A tryptophan stands out among the leucines and other helical residues that form this site on the DUF4224 domain-containing protein from Xanthomonadaceae. The binder is a nanobody (VHH). All structures and binding effects described here are computed, and none has been measured.

Target sequence, possibly one domain of the protein: MIGPVLQFEDLQELCQPGGHPRLATVERWAREQGVRYRYDGRGGIWTTLDALNAAIGLQAANDGTATLTADEVF

Starting nanobody: EVQLLESGGGEVQPGGSLRLSCAASGFTISDYYMSWYRQAPGKQREWVSIILPLDITLYAESVKGRFTISRDNAKNTLYLQMSSLRAEDTAVYYCARQRPGSLNVGPSAIDYWGQGTLVTVKP

Backbone model:
Amino acid sequence: MIGPVLQFEDLQELCQPGGHPRLATVERWAREQGVRYRYDGRGGIWTTLDALNAAIGLQAANDGTATLTADEVF
Amino acid sequence: EVQLLESGGGEVQPGGSLRLSCAASGFTISDYYMSWYRQAPGKQREWVSIILPLDITLYAESVKGRFTISRDNAKNTLYLQMSSLRAEDTAVYYCARQRPGSLNVGPSAIDYWGQGTLVTVKP
Repeated sequence: MIGPVLQFEDLQELCQPGGHPRLATVERWAREQGVRYRYDGRGGIWTTLDALNAAIGLQAANDGTATLTADEVF
Repeated sequence: EVQLLESGGGEVQPGGSLRLSCAASGFTISDYYMSWYRQAPGKQREWVSIILPLDITLYAESVKGRFTISRDNAKNTLYLQMSSLRAEDTAVYYCARQRPGSLNVGPSAIDYWGQGTLVTVKP
């Protein structure tokens, strides 16, 4: 059931497989991994597959330098 | 003991296809981010693809649309289906287990590597 949008439950599963971490934990994980996200208005966050792909691409391109391009996928 | 055993490498013509397998033991493959890397002669090991929980798949730009990562949880096996192969795809391909929760695709994010399987695309 994965579409182009990842809901809070999906992000909980990515953050901690088999667990249900609280918002603060999922938010910290997303920031640490470079995943851009937005609040869903229901006590969670959501993101997009493009944001995940950008996070991976940012990590791969940054063998020694950070980039600011991740925020452009929203 | 954690082991990752790759197979399926070999020689193919340009435009050809190969399917790589990675049999995992000592852990449940569905509990981890799993990835493929490759290393061409004289080059650094580079990330190819990753599969996340919920079967979310992501690819390096150089292989998008040609390679497909998948897994069979019942067999505890990771796969890489490679199509439309090119000479620049020639490399030793490695199965890798990511450190928990890390989307980082640098080598420091990997806690276990397979032995590698050679893919050669003849000119």

Numbering is sequential along each chain, with no antibody scheme. Each variant is made from the baseline, the best design so far, and all mutations are in the binder. Both chains have an L52 and an I56, so watch which is meant.

## Variant 1: position 29

Binder I29, in CDR1, makes no lasting contact with the target. What does I29→L do?

Result: Predicted binding is essentially unchanged, and the baseline stays. Leucine also makes no lasting contact, as might be expected of a conservative swap away from the interface.

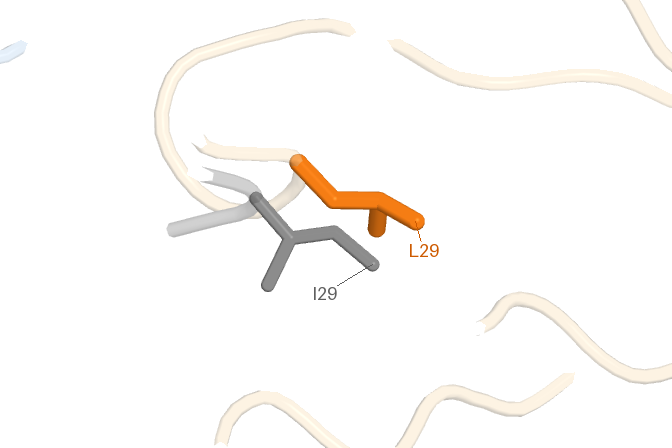
I29→L, with the old side chain gray and the new one orange; target residues, blue in other close-ups, are too distant to appear. Throughout, dashed lines are the polar contacts of just the one model drawn; the text goes by what most predictions agree on, which may be fewer bonds.

## Variant 2: position 56

In CDR2, binder I56 rests against target L6 and L14. How does I56→W fare?

Result: It ranks worse and is dropped. The variant cannot be placed reliably on the target, so its contacts are unknown. The indole may be too large for a space that suits isoleucine.

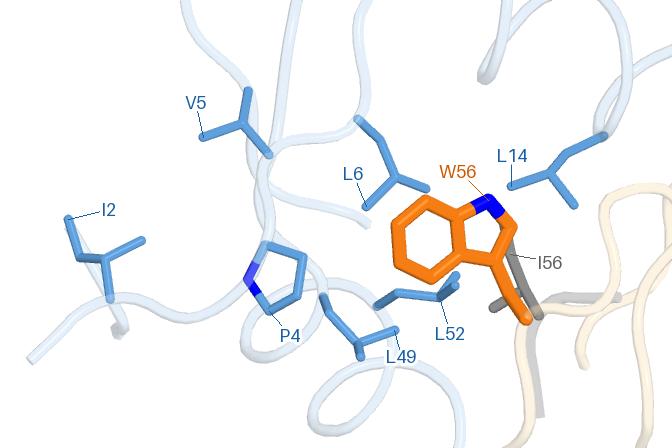
I56→W among target residues including L6, L14, L49 and L52.

## Variant 3: position 31

Binder D31, in CDR1, only grazes target P17. Does removing its charge with D31→S matter?

Result: The mutation is predicted to be neutral and is not kept. Serine brushes P17 just as lightly, which suggests that the charge contributes little.

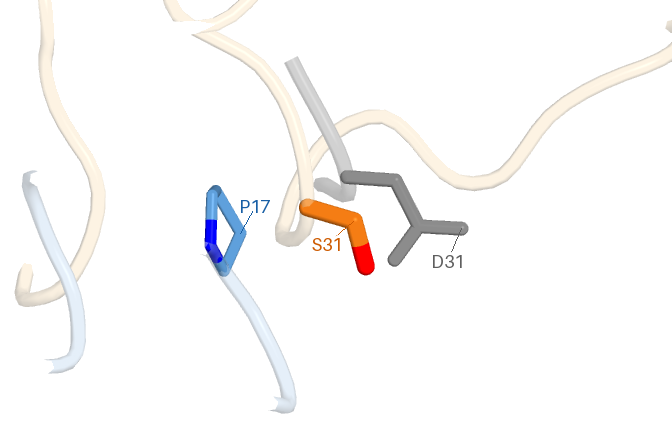
D31→S beside target P17.

## Variant 4: positions 33 and 52

Binder Y33, in CDR1, hydrogen-bonds to the backbone of target L14, while binder L52, in CDR2, lies against that same leucine. What follows from Y33→L/L52→V?

Result: The predicted loss is large, and neither mutation is kept. No dependable pose emerges. Leucine lacks the tyrosine hydroxyl and valine has a shorter reach than leucine, but this pair alone cannot separate their effects.

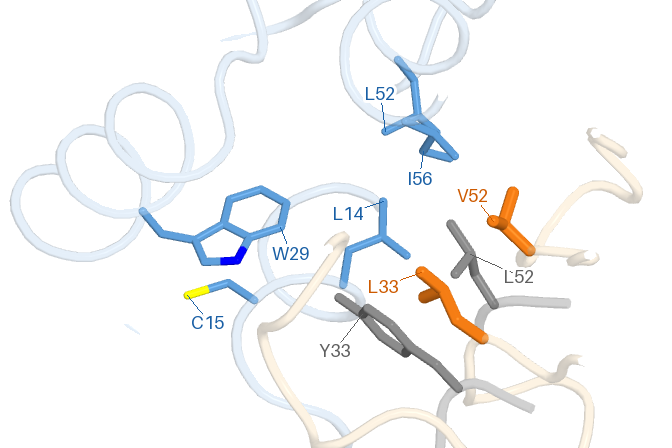
Y33→L/L52→V with target L14, C15, W29, L52 and I56.

## Variant 5: position 101

The backbone of binder G101, in CDR3, forms a hydrogen bond with target W29. What happens with G101→E?

Result: Predicted binding is reduced, so glycine stays. The modelled arrangement is too uncertain to read contacts from. One possibility is that a carboxylate is poorly accommodated beside the largely nonpolar target L14, C15 and W29.

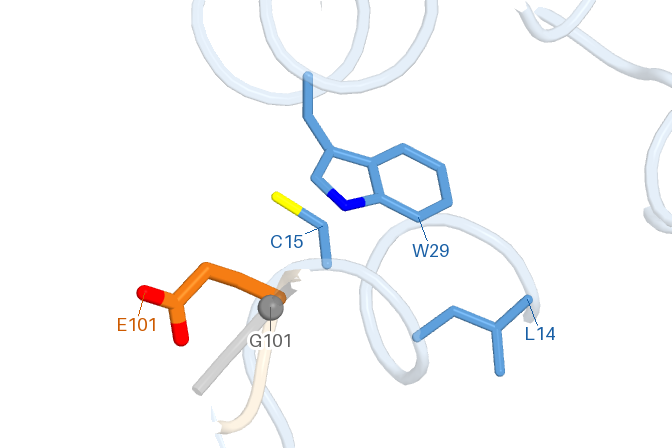
G101→E near target L14, C15 and W29.

## Variant 6: position 33

Y33→L now comes alone, replacing the tyrosine that bonds to the backbone of target L14. How does it compare with the baseline?

Result: It comes out far behind in the prediction, with no trustworthy pose, and is discarded. This mutation is enough for a loss like that of variant 4, probably because it removes both ring and hydroxyl. The effect of L52→V remains unknown.

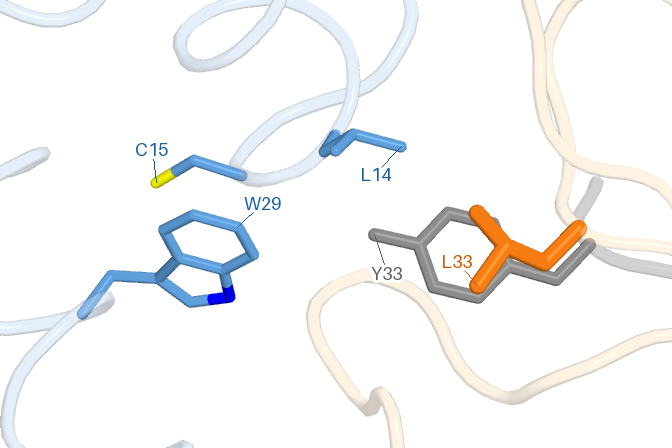
Y33→L near target L14, C15 and W29.

## Variant 7: position 58

Binder L58, in CDR2, sits against a target helix at L52, N53 and I56. What is the effect of L58→F?

Result: Predicted binding is greatly improved, and F58 enters the baseline. Phenylalanine meets the same target residues, and binder I56 now also reaches target L52. The broad, flat ring likely covers this mostly hydrophobic helix face more fully than leucine does.

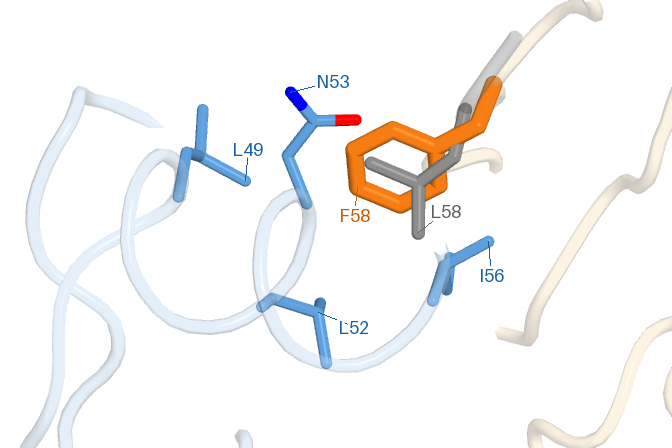
L58→F with target L49, L52, N53 and I56.

## Variant 8: position 105

In CDR3, binder V105 makes nonpolar contact with target I56 and A60. Where does V105→S rank?

Result: It ranks about level with the baseline, which keeps valine. Serine gives up A60 but still touches target I56 and hydrogen-bonds to its backbone. Elsewhere, binder L103 gains target W29, and binder I56 loses target L52. The new bond may offset the lost packing.

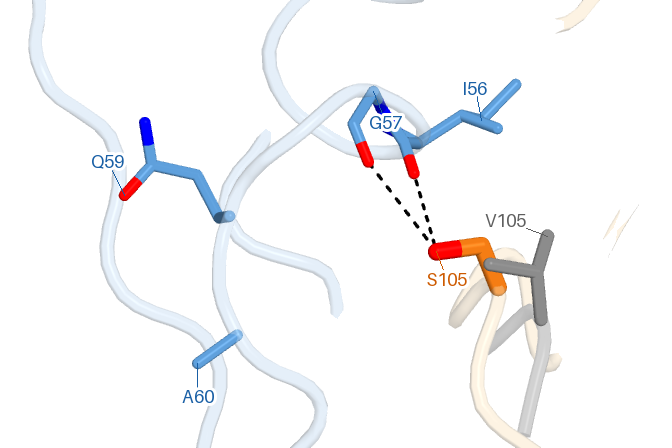
V105→S with target I56, G57, Q59 and A60.

## Variant 9: positions 52 and 58

Binder L52 touches target L14, and binder F58 covers target L52, N53 and I56. What does L52→F/F58→M do?

Result: The pair ranks far worse and is dropped. F52 contacts target L14 and I56, while M58 holds target N53 and I56 but misses target L52. Binder P100 picks up target P17, and binder I56 parts from target L14. Losing the ring at 58, crowding at 52, or both could be responsible.

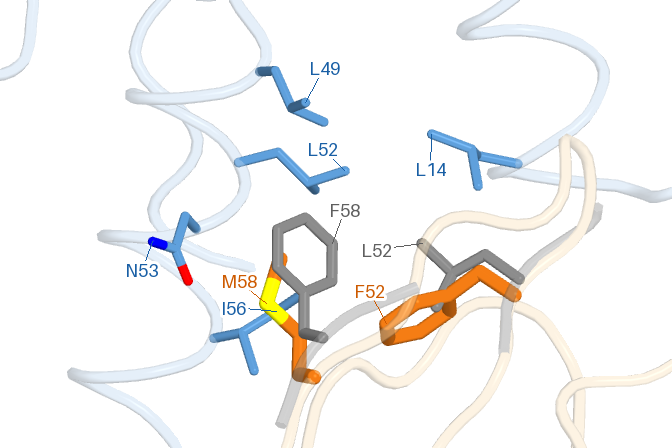
L52→F/F58→M with target L14, L49, L52, N53 and I56.

## Variant 10: positions 103 and 105

Binder L103, in CDR3, bonds through its backbone to target Q33 and nestles against target Q33, L52 and I56. Binder V105 meets target I56 and A60. How does L103→T/V105→W fare?

Result: It is predicted to be strongly deleterious, and the baseline stands. The complex cannot be modelled with confidence. Threonine offers less hydrophobic surface and tryptophan may be too bulky, but neither is tested alone.

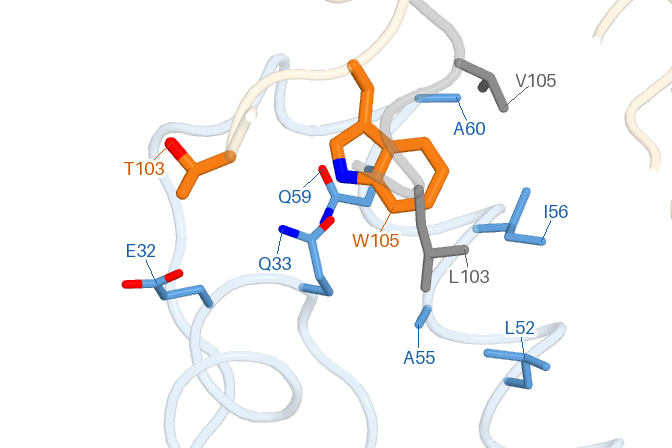
L103→T/V105→W laid onto the earlier design's pose, with target residues including Q33, L52, I56 and A60.

## Variant 11: position 33

In the current baseline, binder Y33 both leans on target L14 and bonds to its backbone. What happens when Y33→T puts a hydroxyl on a short side chain?

Result: Predicted binding is sharply reduced, so tyrosine stays. Threonine makes no persistent target contact. Binder P53 loses target P17, and binder L103 trades target I56 for W29. Taken with Y33→L, this suggests that the position needs tyrosine's reach, with a ring to pack and a hydroxyl at its tip.

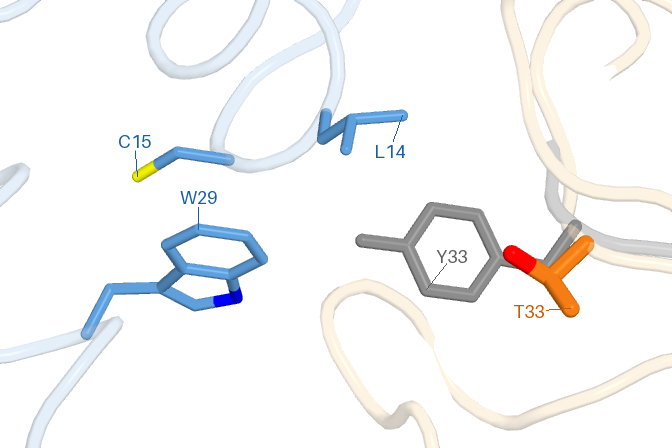
Y33→T near target L14, C15 and W29.

## Variant 12: position 109

Binder A109 lies in CDR3 without any stable target contact. Does A109→G change anything?

Result: It brings a predicted gain, and G109 joins F58 in the baseline. Glycine makes no stable contact either, so the contacts do not explain the result. An effect on loop conformation is possible.

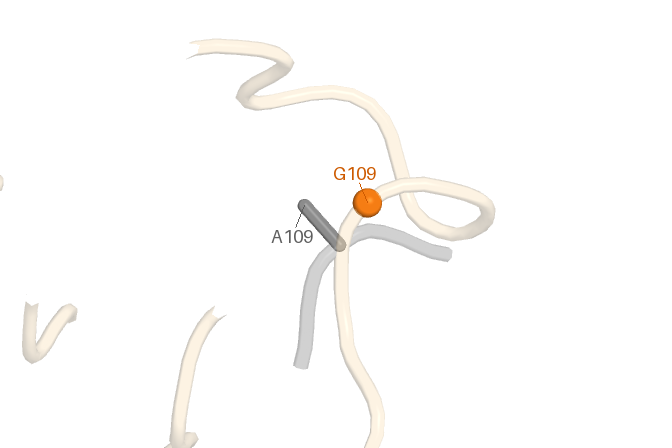
A109→G, with no target residue near enough to be drawn.

## Variant 13: position 101

The backbone of binder G101 now hydrogen-bonds to target W29 and Q33. What comes of G101→L?

Result: Predicted binding is about unchanged, and glycine is retained. Leucine preserves the backbone bonds and settles against target C15 and W29. Binder Y33 gains a hydrogen bond to W29, binder L103 touches that tryptophan too, and binder P53 reaches target E13, but binder I56 loses target L14. Since a sizeable side chain fits, the earlier loss with glutamate probably reflects charge more than bulk.

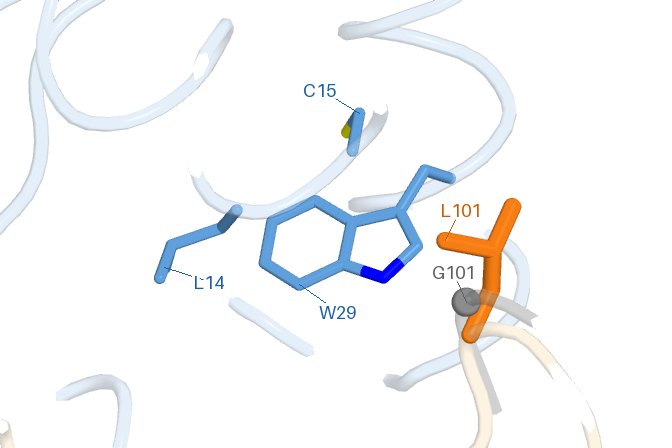
G101→L near target L14, C15 and W29.

## Variant 14: positions 53 and 58

Binder P53, in CDR2, lies against target L14 and P17, and binder F58 against target L52, N53 and I56. How does P53→S/F58→L rank?

Result: It ranks far worse and is set aside. S53 keeps target P17 and bonds to the backbone of target E13 but leaves L14, while L58 no longer reaches target L52. Given variant 7, removing the phenylalanine probably explains much of the loss, and serine's share is uncertain.

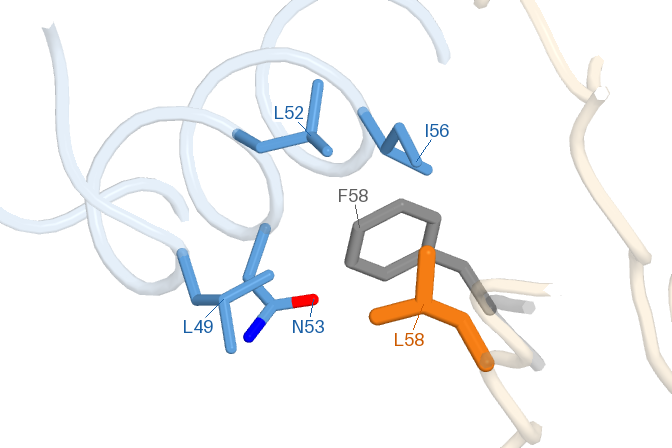
F58→L with target L49, L52, N53 and I56.

## Variant 15: position 30

Binder S30, in CDR1, has only a glancing contact with target P17. What does S30→H do?

Result: It comes out even in the prediction and is not carried forward. Histidine merely skims target E13 and P17, so this position seems too peripheral to matter much.

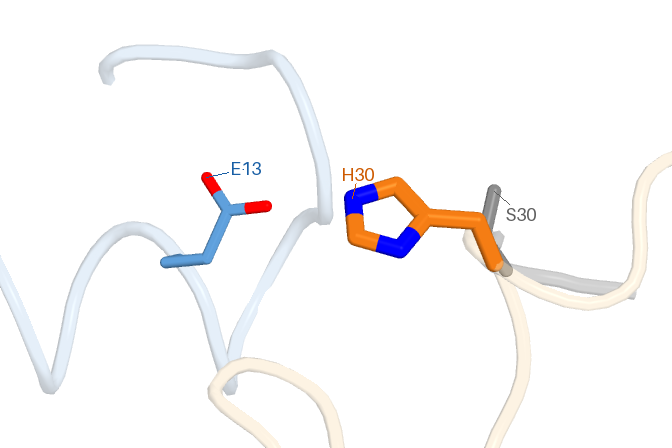
S30→H beside target E13.

## Variant 16: positions 58 and 59

Binder F58 covers target L52, N53 and I56, whereas its CDR2 neighbour Y59 has no regular partner on the target. What is the effect of F58→L/Y59→W?

Result: The pair comes out behind in the prediction, and the baseline holds. L58 touches target L49, L52, N53 and I56, and W59 stays unengaged. Binder P53 gains target E13, while binder I56 loses target L49. The missing ring at 58 is again the likely cause: touching more residues need not mean fitting them better.

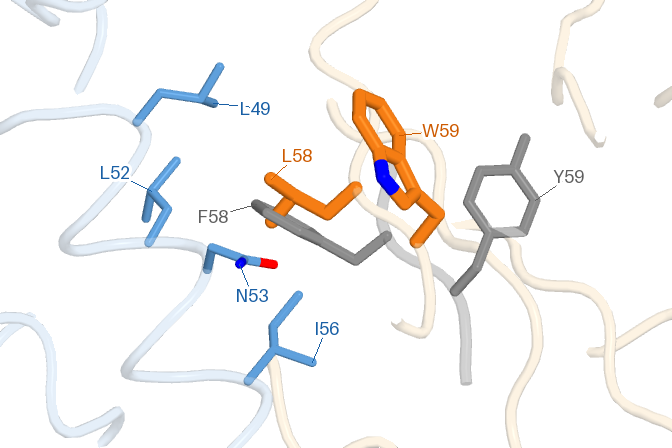
F58→L/Y59→W with target L49, L52, N53 and I56.

## Variant 17: positions 31 and 106

Binder D31 grazes target P17, and binder G106, in CDR3, scarcely reaches target D63. What follows from D31→M/G106→R?

Result: The pair is predicted to be beneficial, and both mutations are kept. M31 rests on target P17, and R106 hydrogen-bonds to the backbone of target Q59 and A61. Methionine plausibly suits the nonpolar proline ring, while arginine can donate to the carbonyls exposed at a helix end. Either or both may supply the gain.

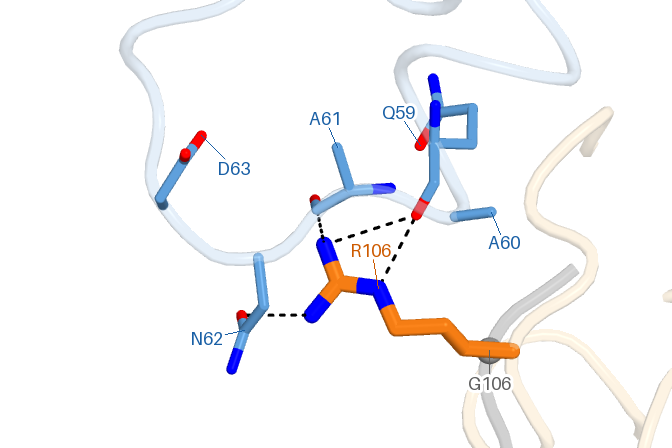
G106→R with target Q59, A60, A61, N62 and D63.

## The resulting design

The best design overall carries D31→M/L58→F/G106→R/A109→G. It ranks far better than the start in predicted binding, and its interface is modelled with confidence.

Final nanobody: EVQLLESGGGEVQPGGSLRLSCAASGFTISMYYMSWYRQAPGKQREWVSIILPLDITFYAESVKGRFTISRDNAKNTLYLQMSSLRAEDTAVYYCARQRPGSLNVRPSGIDYWGQGTLVTVKP

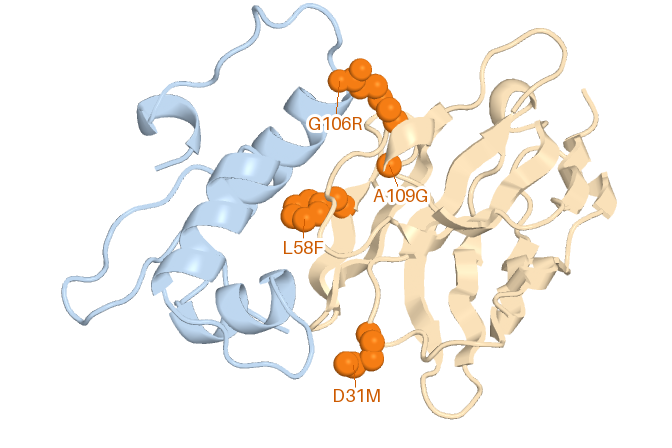
The whole final complex, with the target pale blue, the binder pale orange and side chains that differ from the start as orange spheres.

## What the target wants

The predictions favor a hydrophobic interface built around aromatic residues at binder positions 33 and 58. Tyrosine at 33 reaches target L14 and its backbone, and phenylalanine at 58 covers target L52, N53 and I56. Binder W47, L52, P53, I56 and L103 provide the surrounding nonpolar packing, though their individual contributions are less well established.

At the rim, the predictions favor methionine at binder 31 together with arginine at 106, as well as glycine at 109, outside the contact surface. The substitutions tried at 29 and 30 are tolerated, as are serine at 31 or 105 and leucine at 101.

They argue against shortening binder Y33, giving up the ring at 58, and placing tryptophan at 56 or glutamate at 101. Changes at 52, 53 and 103, and tryptophan at 105, appear only in pairs with large predicted losses, so they call for caution without being individually ruled out.